# Side-chain swaps in an antibody Fv against a bacterial DUF2188 protein

The target was a bacterial DUF2188 domain-containing protein.

Target sequence: MTKKDYHVVPQGESWAVKREGAVRASSLHSTQKDAIDAGKQLAQTNRTELVIHSPNGLIRDSDSYGNDPNPPKDKKH

Starting VH and VL sequences, each numbered sequentially: VH: QITLKESGPTLVKPTQTLTLTCTVSGFSLTSHWVNWIRQPPGKALEWLGVIDSKGETDYNAAFMSRLTITKDNSKNQVVLTMNNMDPVDTATYYCARLLLEPGRVRFDYWGQGTLVTVSS VL: DIQMTQSPSSLSASVGDRVTITCKASQDIRKYVAWYQQKPGKAPKLLIYDASRLQTGVPDRFSGSGYGTDFTFTISSLQPEDIATYFCQQLYKNTVTFGQGTKLEIK

Predicted starting complex, target first:
Amino acid sequence: MTKKDYHVVPQGESWAVKREGAVRASSLHSTQKDAIDAGKQLAQTNRTELVIHSPNGLIRDSDSYGNDPNPPKDKKH
Amino acid sequence: QITLKESGPTLVKPTQTLTLTCTVSGFSLTSHWVNWIRQPPGKALEWLGVIDSKGETDYNAAFMSRLTITKDNSKNQVVLTMNNMDPVDTATYYCARLLLEPGRVRFDYWGQGTLVTVSS
Amino acid sequence: DIQMTQSPSSLSASVGDRVTITCKASQDIRKYVAWYQQKPGKAPKLLIYDASRLQTGVPDRFSGSGYGTDFTFTISSLQPEDIATYFCQQLYKNTVTFGQGTKLEIK
Repeated sequence: MTKKDYHVVPQGESWAVKREGAVRASSLHSTQKDAIDAGKQLAQTNRTELVIHSPNGLIRDSDSYGNDPNPPKDKKH
Repeated sequence: QITLKESGPTLVKPTQTLTLTCTVSGFSLTSHWVNWIRQPPGKALEWLGVIDSKGETDYNAAFMSRLTITKDNSKNQVVLTMNNMDPVDTATYYCARLLLEPGRVRFDYWGQGTLVTVSS
Repeated sequence: DIQMTQSPSSLSASVGDRVTITCKASQDIRKYVAWYQQKPGKAPKLLIYDASRLQTGVPDRFSGSGYGTDFTFTISSLQPEDIATYFCQQLYKNTVTFGQGTKLEIK
């Protein structure tokens, strides 16, 4: 099975943490920073990627949390 | 039922200002992002910029000094303004919708394109 | 600025052939590449996104793969209706850039 990523996306006046393919956000936050912090915990727990969007919807960054069980060479942005 | 349509075609003289209107249907500009992308004849597509659901914009650095994107949510219109046109700006101009779904960020609907010719 | 270098620039193949087109990104773009088909006078049509995901309604003879900087687009068995120009496109680091395109012709 393909692991599903978490996304931090703008939603109205808020920031949503959404799992890929989910209809409902996992959580809503007033700031992107809070959404990133929450999304990071979910991605870490589920050993998947966190995809961070900018306000304009484009992909800003992504970080992997479990694709490599050894300490990674710096794959972070 | 989702459509985007660019105004035109347009003939513009060098140094003049281009104004293009993208009229959308089947979705709301308060919930979706619209981008402008152009294609010079026989060349690669070039992303110009985006206007988000809140009316905030980002532009390609190569064009930002002469590019403005605005919208009117009630008229379902997104407007591109590009100053100081030059013959190298001759291209087909597209507006396109950015689909922002988790894991599915892509340009899912494009207008038919409009030819902009810049010549004396 | 992230550059997408596509090869080959043109390609001739026979119906039934396996066709492969590559794109190389100037920096790590993870999986965030899309592939488009464009026929003359038409807007691009999305085929593949996120390197390997097939857009709804696109035949499964189209596929993509890659991660990081090297990406491959494949038509498993070329059909006459596949004559077009094909572009890769990256969508990473707040940027959008397109490859130069590959013109595909039938022998």

All structures and binding effects described here were predicted by computation, and none was measured.

## Trial 1: VL Y32N

In CDR-L1, VL Y32 lay against target V51, I59 and S62 and hydrogen-bonded to S62. The predicted affinity of the Y32N variant came out behind that of the starting design, which remained the incumbent. The variant could not be placed reliably, but asparagine was probably too small to cover the same hydrophobic patch.

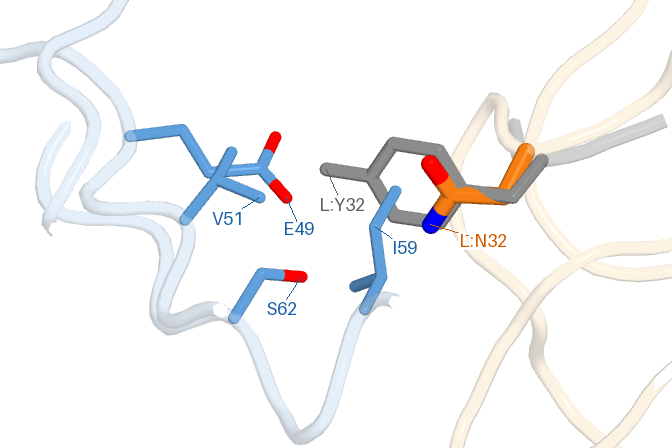
VL Y32N is shown near target V51, I59 and S62, with the old side chain gray, the new one orange and target residues blue. These views use one predicted model apiece and draw its polar contacts as dashes; the text follows the consensus of the predictions, so the two can differ.

## Trial 2: VL K93E

VL K93, in CDR-L3, paired its backbone with target I59 and formed a salt bridge with target D61. Modelled affinity after K93E stood below the incumbent's. No dependable structure emerged, although repulsion between glutamate and D61 was a plausible cause.

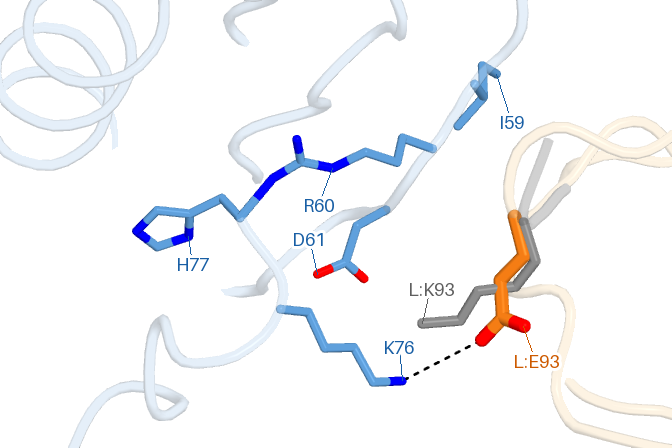
VL K93E is shown beside target I59, R60 and D61.

## Trial 3: VH L98V

VH L98, in CDR-H3, rested on target G57. L98V amounted to a downgrade in predicted binding. Its contacts were uncertain; because glycine offers no side chain to meet, the shorter valine may have left a gap.

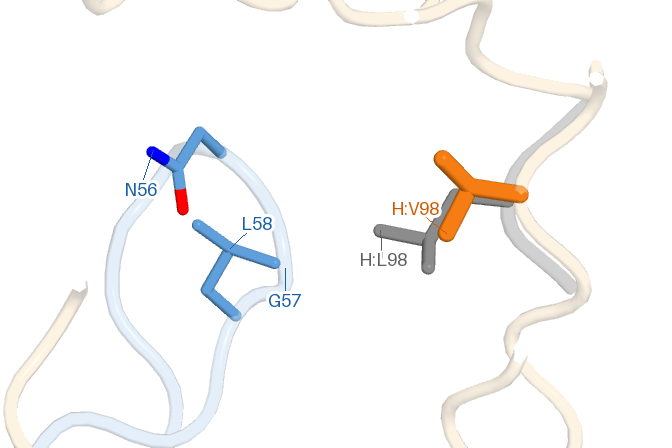
VH L98V is shown with target N56, G57 and L58.

## Trial 4: VL R30Q

VL R30, in CDR-L1, hydrogen-bonded to the backbone of target S62. For R30Q, computed affinity was lower than the incumbent's. The binding geometry was unresolved. Glutamine can also donate hydrogen bonds, but perhaps lacked the reach needed here.

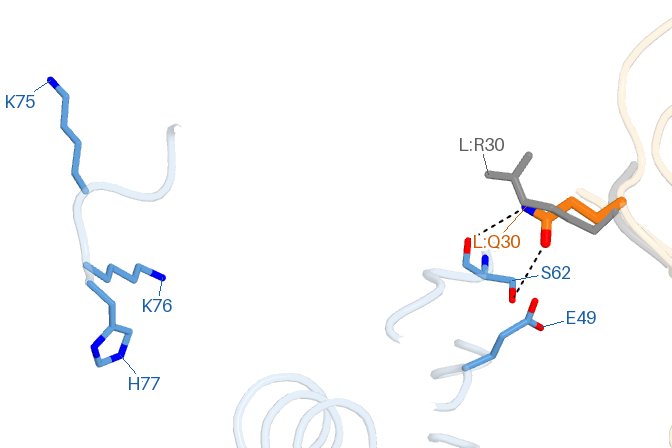
VL R30Q is shown near target E49 and S62.

## Trial 5: VH D52K

VH D52, in CDR-H2, only grazed target P55 and N56. Set against the incumbent, the D52K variant came out behind in predicted affinity. With no trustworthy model of the variant and so little contact to lose, the contacts did not explain this result.

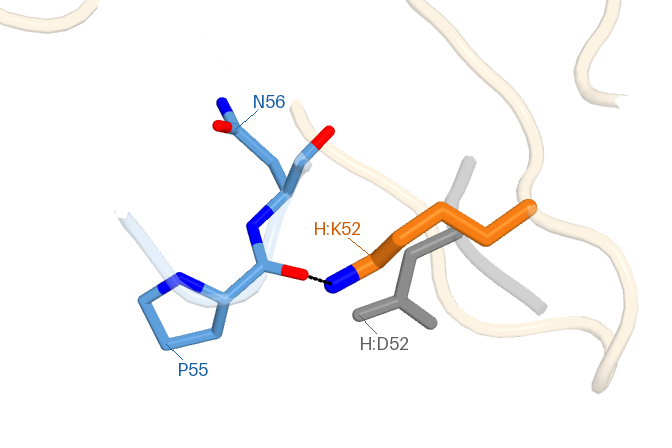
VH D52K is shown beside target P55 and N56.

## Trial 6: VL N94Y

VL N94, in CDR-L3, hydrogen-bonded to target S54 and paired its backbone with target I59. Expected affinity after N94Y fell below the incumbent's. The new contacts could not be assigned, but a bulky ring probably could not reproduce the small amide's bond to S54.

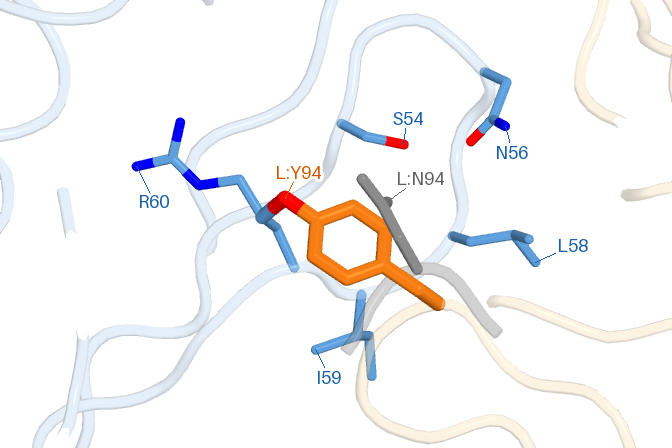
VL N94Y is shown with target S54, N56 and I59.

## Trial 7: VH P102N

VH P102, in CDR-H3, sat against target H7 and K18. P102N was a large upgrade in predicted binding, and the variant became the incumbent.

The asparagine lay along target G21, A22 and V23 and made a backbone-to-backbone hydrogen bond with G21. Proline restricts loop shape and lacks a backbone NH, so replacing it probably let CDR-H3 engage this target loop. Nearby contacts also shifted: VH L98 gained target L58 and VH R104 gained target E20, while VH L100 lost target H53 and G57.

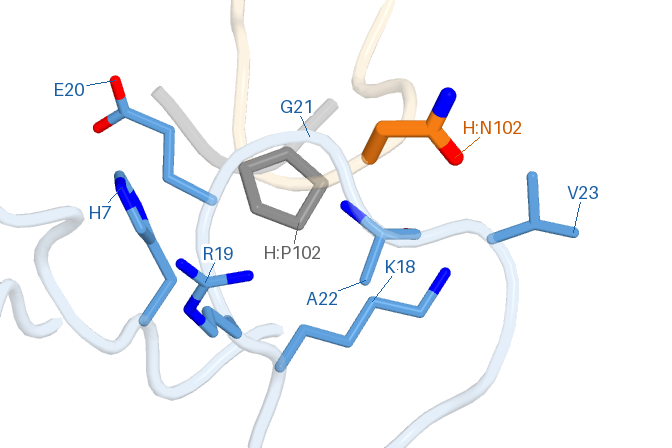
VH P102N is shown among target H7, K18, G21, A22 and V23.

## Trial 8: VL K31R and N94F

In the incumbent, VL K31 of CDR-L1 formed a salt bridge with target E20, and VL N94 still bonded to target S54 and I59. With K31R and N94F together, computed affinity was far lower. No reliable complex was obtained. Phenylalanine cannot make the side-chain bond to S54, consistent with the N94Y result, but the two swaps' effects could not be separated.

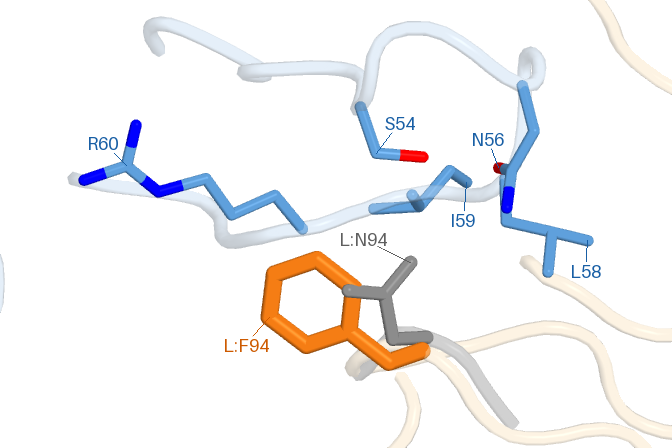
VL N94F is shown near target S54, N56 and I59.

## Trial 9: VL L91V

VL L91, in CDR-L3, made only glancing contact with target I59. The predicted affinity of the L91V variant came out about even with the incumbent's, and leucine was retained. Valine touched target L58 and paired its backbone with I59, while VL R30 lost its packing against target E49. Either aliphatic side chain seemed adequate.

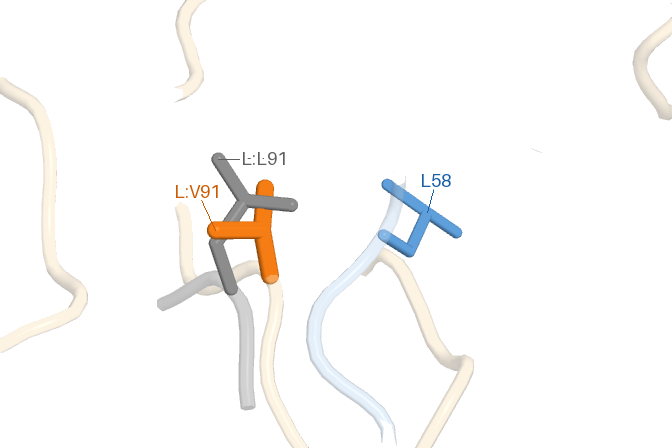
VL L91V is shown beside target L58.

## Trial 10: VL R30Y and Y92T

VL R30 now lay against target E49, formed a salt bridge with it and bonded to the backbone of target S62. VL Y92, in CDR-L3, covered target I59, D61 and S62. Modelled affinity after R30Y and Y92T stood above the incumbent's, and both were carried forward.

VL Y30 kept the bond to S62, packed against that residue and hydrogen-bonded to D61. VL T92 touched only I59, and neighbouring VL L91 gained packing and a backbone bond there. The smaller threonine may have let CDR-L3 settle against the target, although this trial alone could credit neither swap.

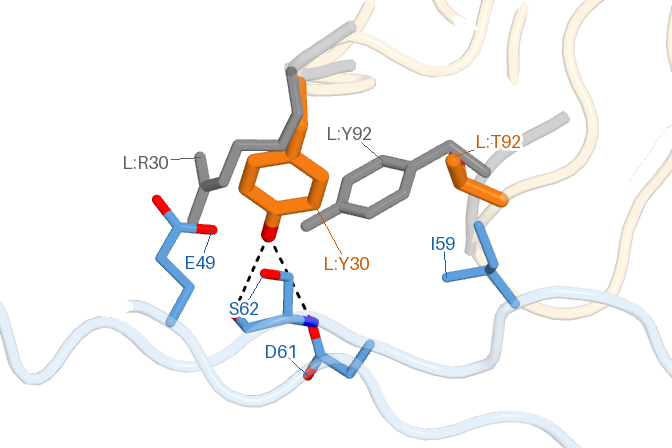
VL R30Y and Y92T are shown with target E49, I59, D61 and S62.

## Trial 11: VL Y30R

Y30R restored arginine in place of the tyrosine that contacted target D61 and S62, leaving VL T92 intact. The swap was roughly neutral for predicted binding, so tyrosine stayed. Arginine recovered the salt bridge with target E49 and both touched and hydrogen-bonded to S62. Since the two residues served about equally, Y92T probably supplied most of the preceding gain.

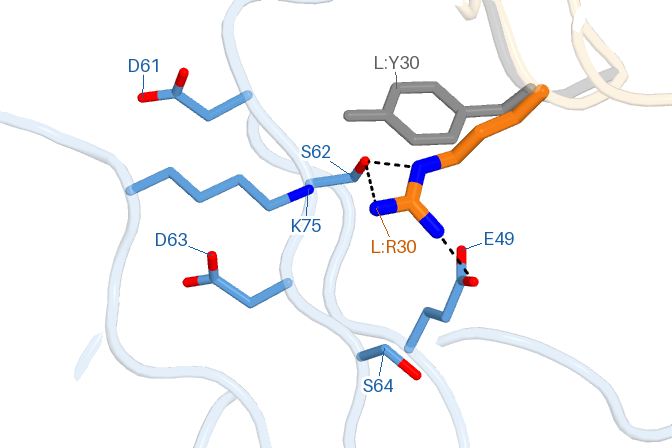
VL Y30R is shown near target E49, D61 and S62.

## Trial 12: VH L100M

VH L100, in CDR-H3, nestled against target V9 and P10. For L100M, computed affinity was far lower than the incumbent's.

Methionine kept those contacts and added target H53 and G57, and VH R104 gained a salt bridge with target E20. However, VH W33 lost G57 and VH L98 lost target L58. The longer, more flexible chain may have unsettled its neighbours, but the contacts did not account for so large a drop.

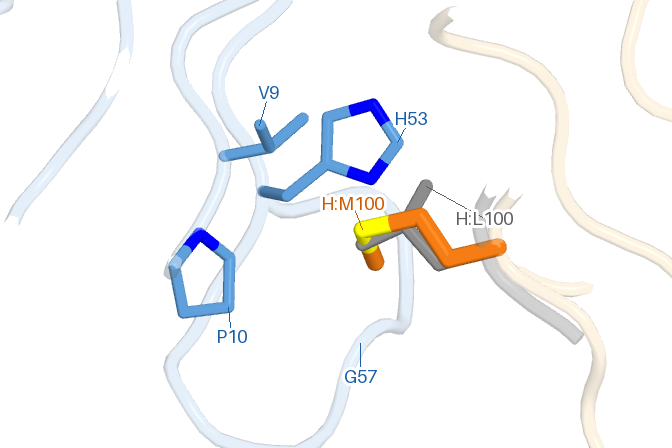
VH L100M is shown among target V9, P10, H53 and G57.

## Trial 13: VH N102F and VL L91E

VH N102 lay along target G21 to V23, and VL L91 held target I59 through packing and a backbone bond. The variant carrying N102F and L91E came out far behind the incumbent in predicted affinity. Its arrangement remained uncertain. A charge beside hydrophobic I59, a ring crowding the G21 loop, or both could have been responsible.

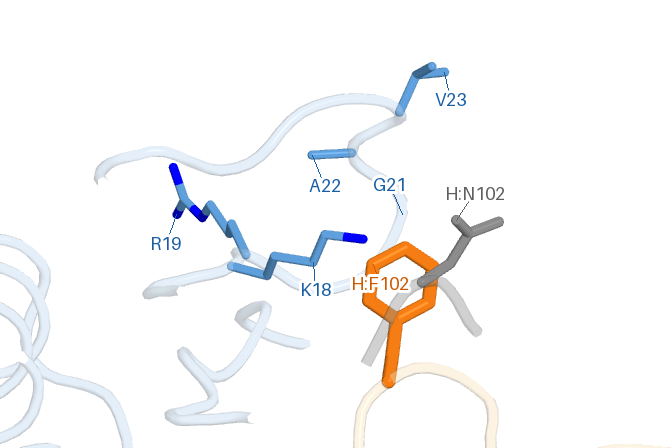
VH N102F is shown with target G21, A22 and V23.

## Trial 14: VL K31S

VL K31 still formed its salt bridge with target E20. Expected affinity after K31S stood far below the incumbent's. The variant could not be positioned with confidence, but short, neutral serine could not have kept that bridge, suggesting that the charge pair mattered considerably.

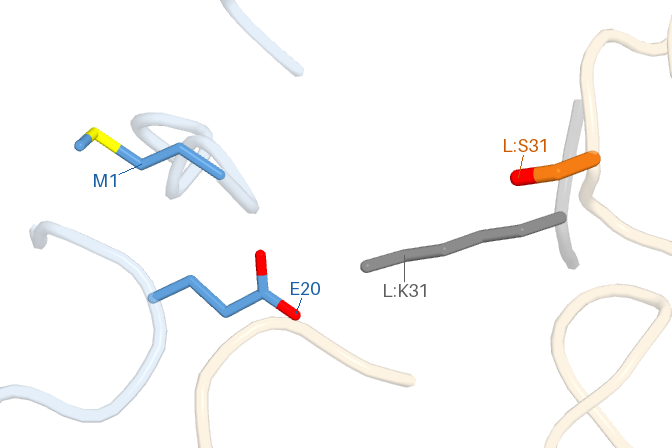
VL K31S is shown near target M1 and E20.

## Trial 15: VH D52W

VH D52 now merely brushed target P55. D52W proved about neutral for predicted binding and was not kept. Tryptophan lay against target P55 and N56 and bonded to the P55 backbone. VH K54 gained a salt bridge with target E13, while VH V50 lost N56, so gains and losses may have cancelled. This tolerance of bulk hinted that lysine's charge had been the difficulty in D52K.

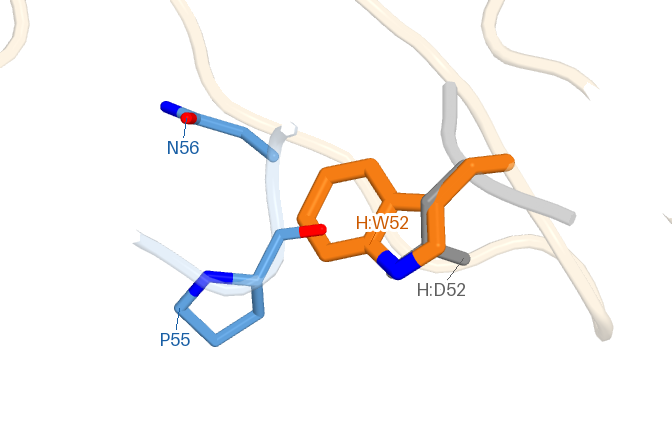
VH D52W is shown beside target P55 and N56.

## Trial 16: VH W33S

VH W33, in CDR-H1, spanned target P10, N56 and G57 and hydrogen-bonded to the backbones of target P55 and N56. For W33S, computed affinity was higher, and the variant became the incumbent.

Serine kept the packing and backbone bond at N56. VH D52 now rested against P55 and N56, and VH K54 formed a salt bridge with target E13. Removing the large ring probably allowed CDR-H2 to approach more closely.

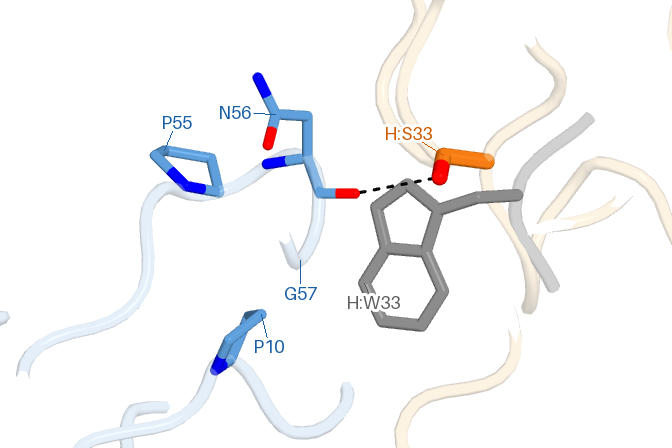
VH W33S is shown with target P10, P55, N56 and G57.

## Trial 17: VL K93R and N94L

VL K93 and N94 both paired their backbones with target I59, and N94 also hydrogen-bonded to target S54 and N56. The predicted affinity of the variant with K93R and N94L came out behind the incumbent's.

Arginine added a backbone bond with target R60, and leucine touched R60 but lost the bonds to S54 and N56. VL L91 also lost its contact with target L58 and its bond to I59. Removal of the amide was a likely cause, as with N94Y, though K93R was never tested alone.

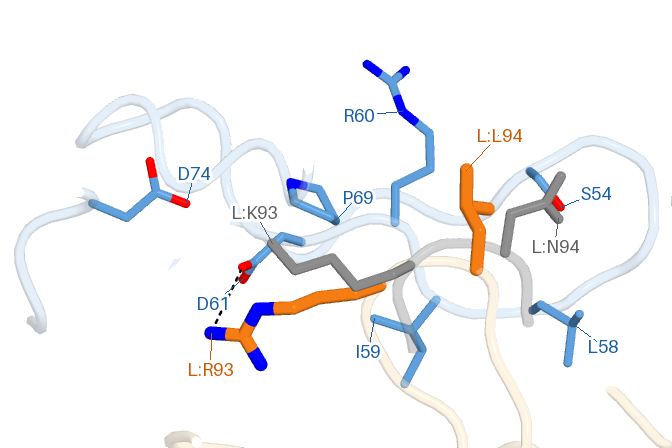
VL K93R and N94L are shown near target S54, I59, R60 and D61.

## The final design

The best design carried VH W33S and P102N with VL R30Y and Y92T, and its predicted binding was far better than that of the start.

Final sequences: VH: QITLKESGPTLVKPTQTLTLTCTVSGFSLTSHSVNWIRQPPGKALEWLGVIDSKGETDYNAAFMSRLTITKDNSKNQVVLTMNNMDPVDTATYYCARLLLENGRVRFDYWGQGTLVTVSS VL: DIQMTQSPSSLSASVGDRVTITCKASQDIYKYVAWYQQKPGKAPKLLIYDASRLQTGVPDRFSGSGYGTDFTFTISSLQPEDIATYFCQQLTKNTVTFGQGTKLEIK

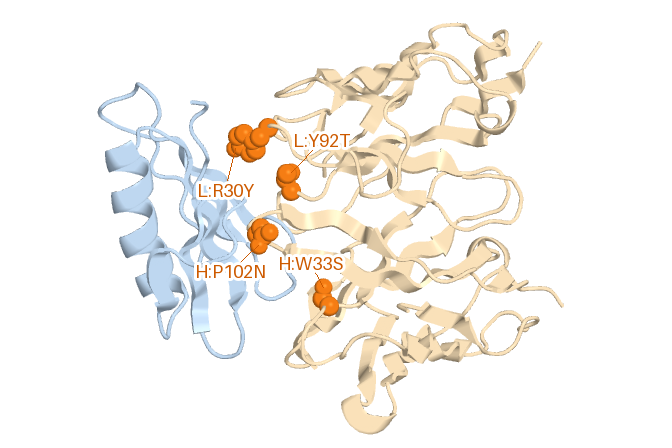
The final complex is shown with the target pale blue, the binder pale orange and the side chains that differ from the start as orange spheres.

## What the predictions favored

Much of the modelled interface centred on target S54 to S62. VL L91, K93 and N94 bonded to the backbone of target I59, while VH W47, L98 and V105 and VL Y32 and V96 packed around target L58 and I59. The predictions favored an aromatic ring at VL 32, a small amide at VL 94, leucine at VH 98 and VH 100, and lysine at VL 31 facing target E20.

They also favored asparagine over proline at VH 102, beside the target's G21 loop, and small polar side chains at VH 33 and probably VL 92. There was latitude for arginine or tyrosine at VL 30, leucine or valine at VL 91, and aspartate or tryptophan at VH 52.

The single swaps predicted to weaken binding were VL R30Q, K31S, Y32N, K93E and N94Y, and VH D52K, L98V and L100M. Extra contacts alone were a poor guide: the predictions appeared to reward side chains that let the surrounding loops fit the target.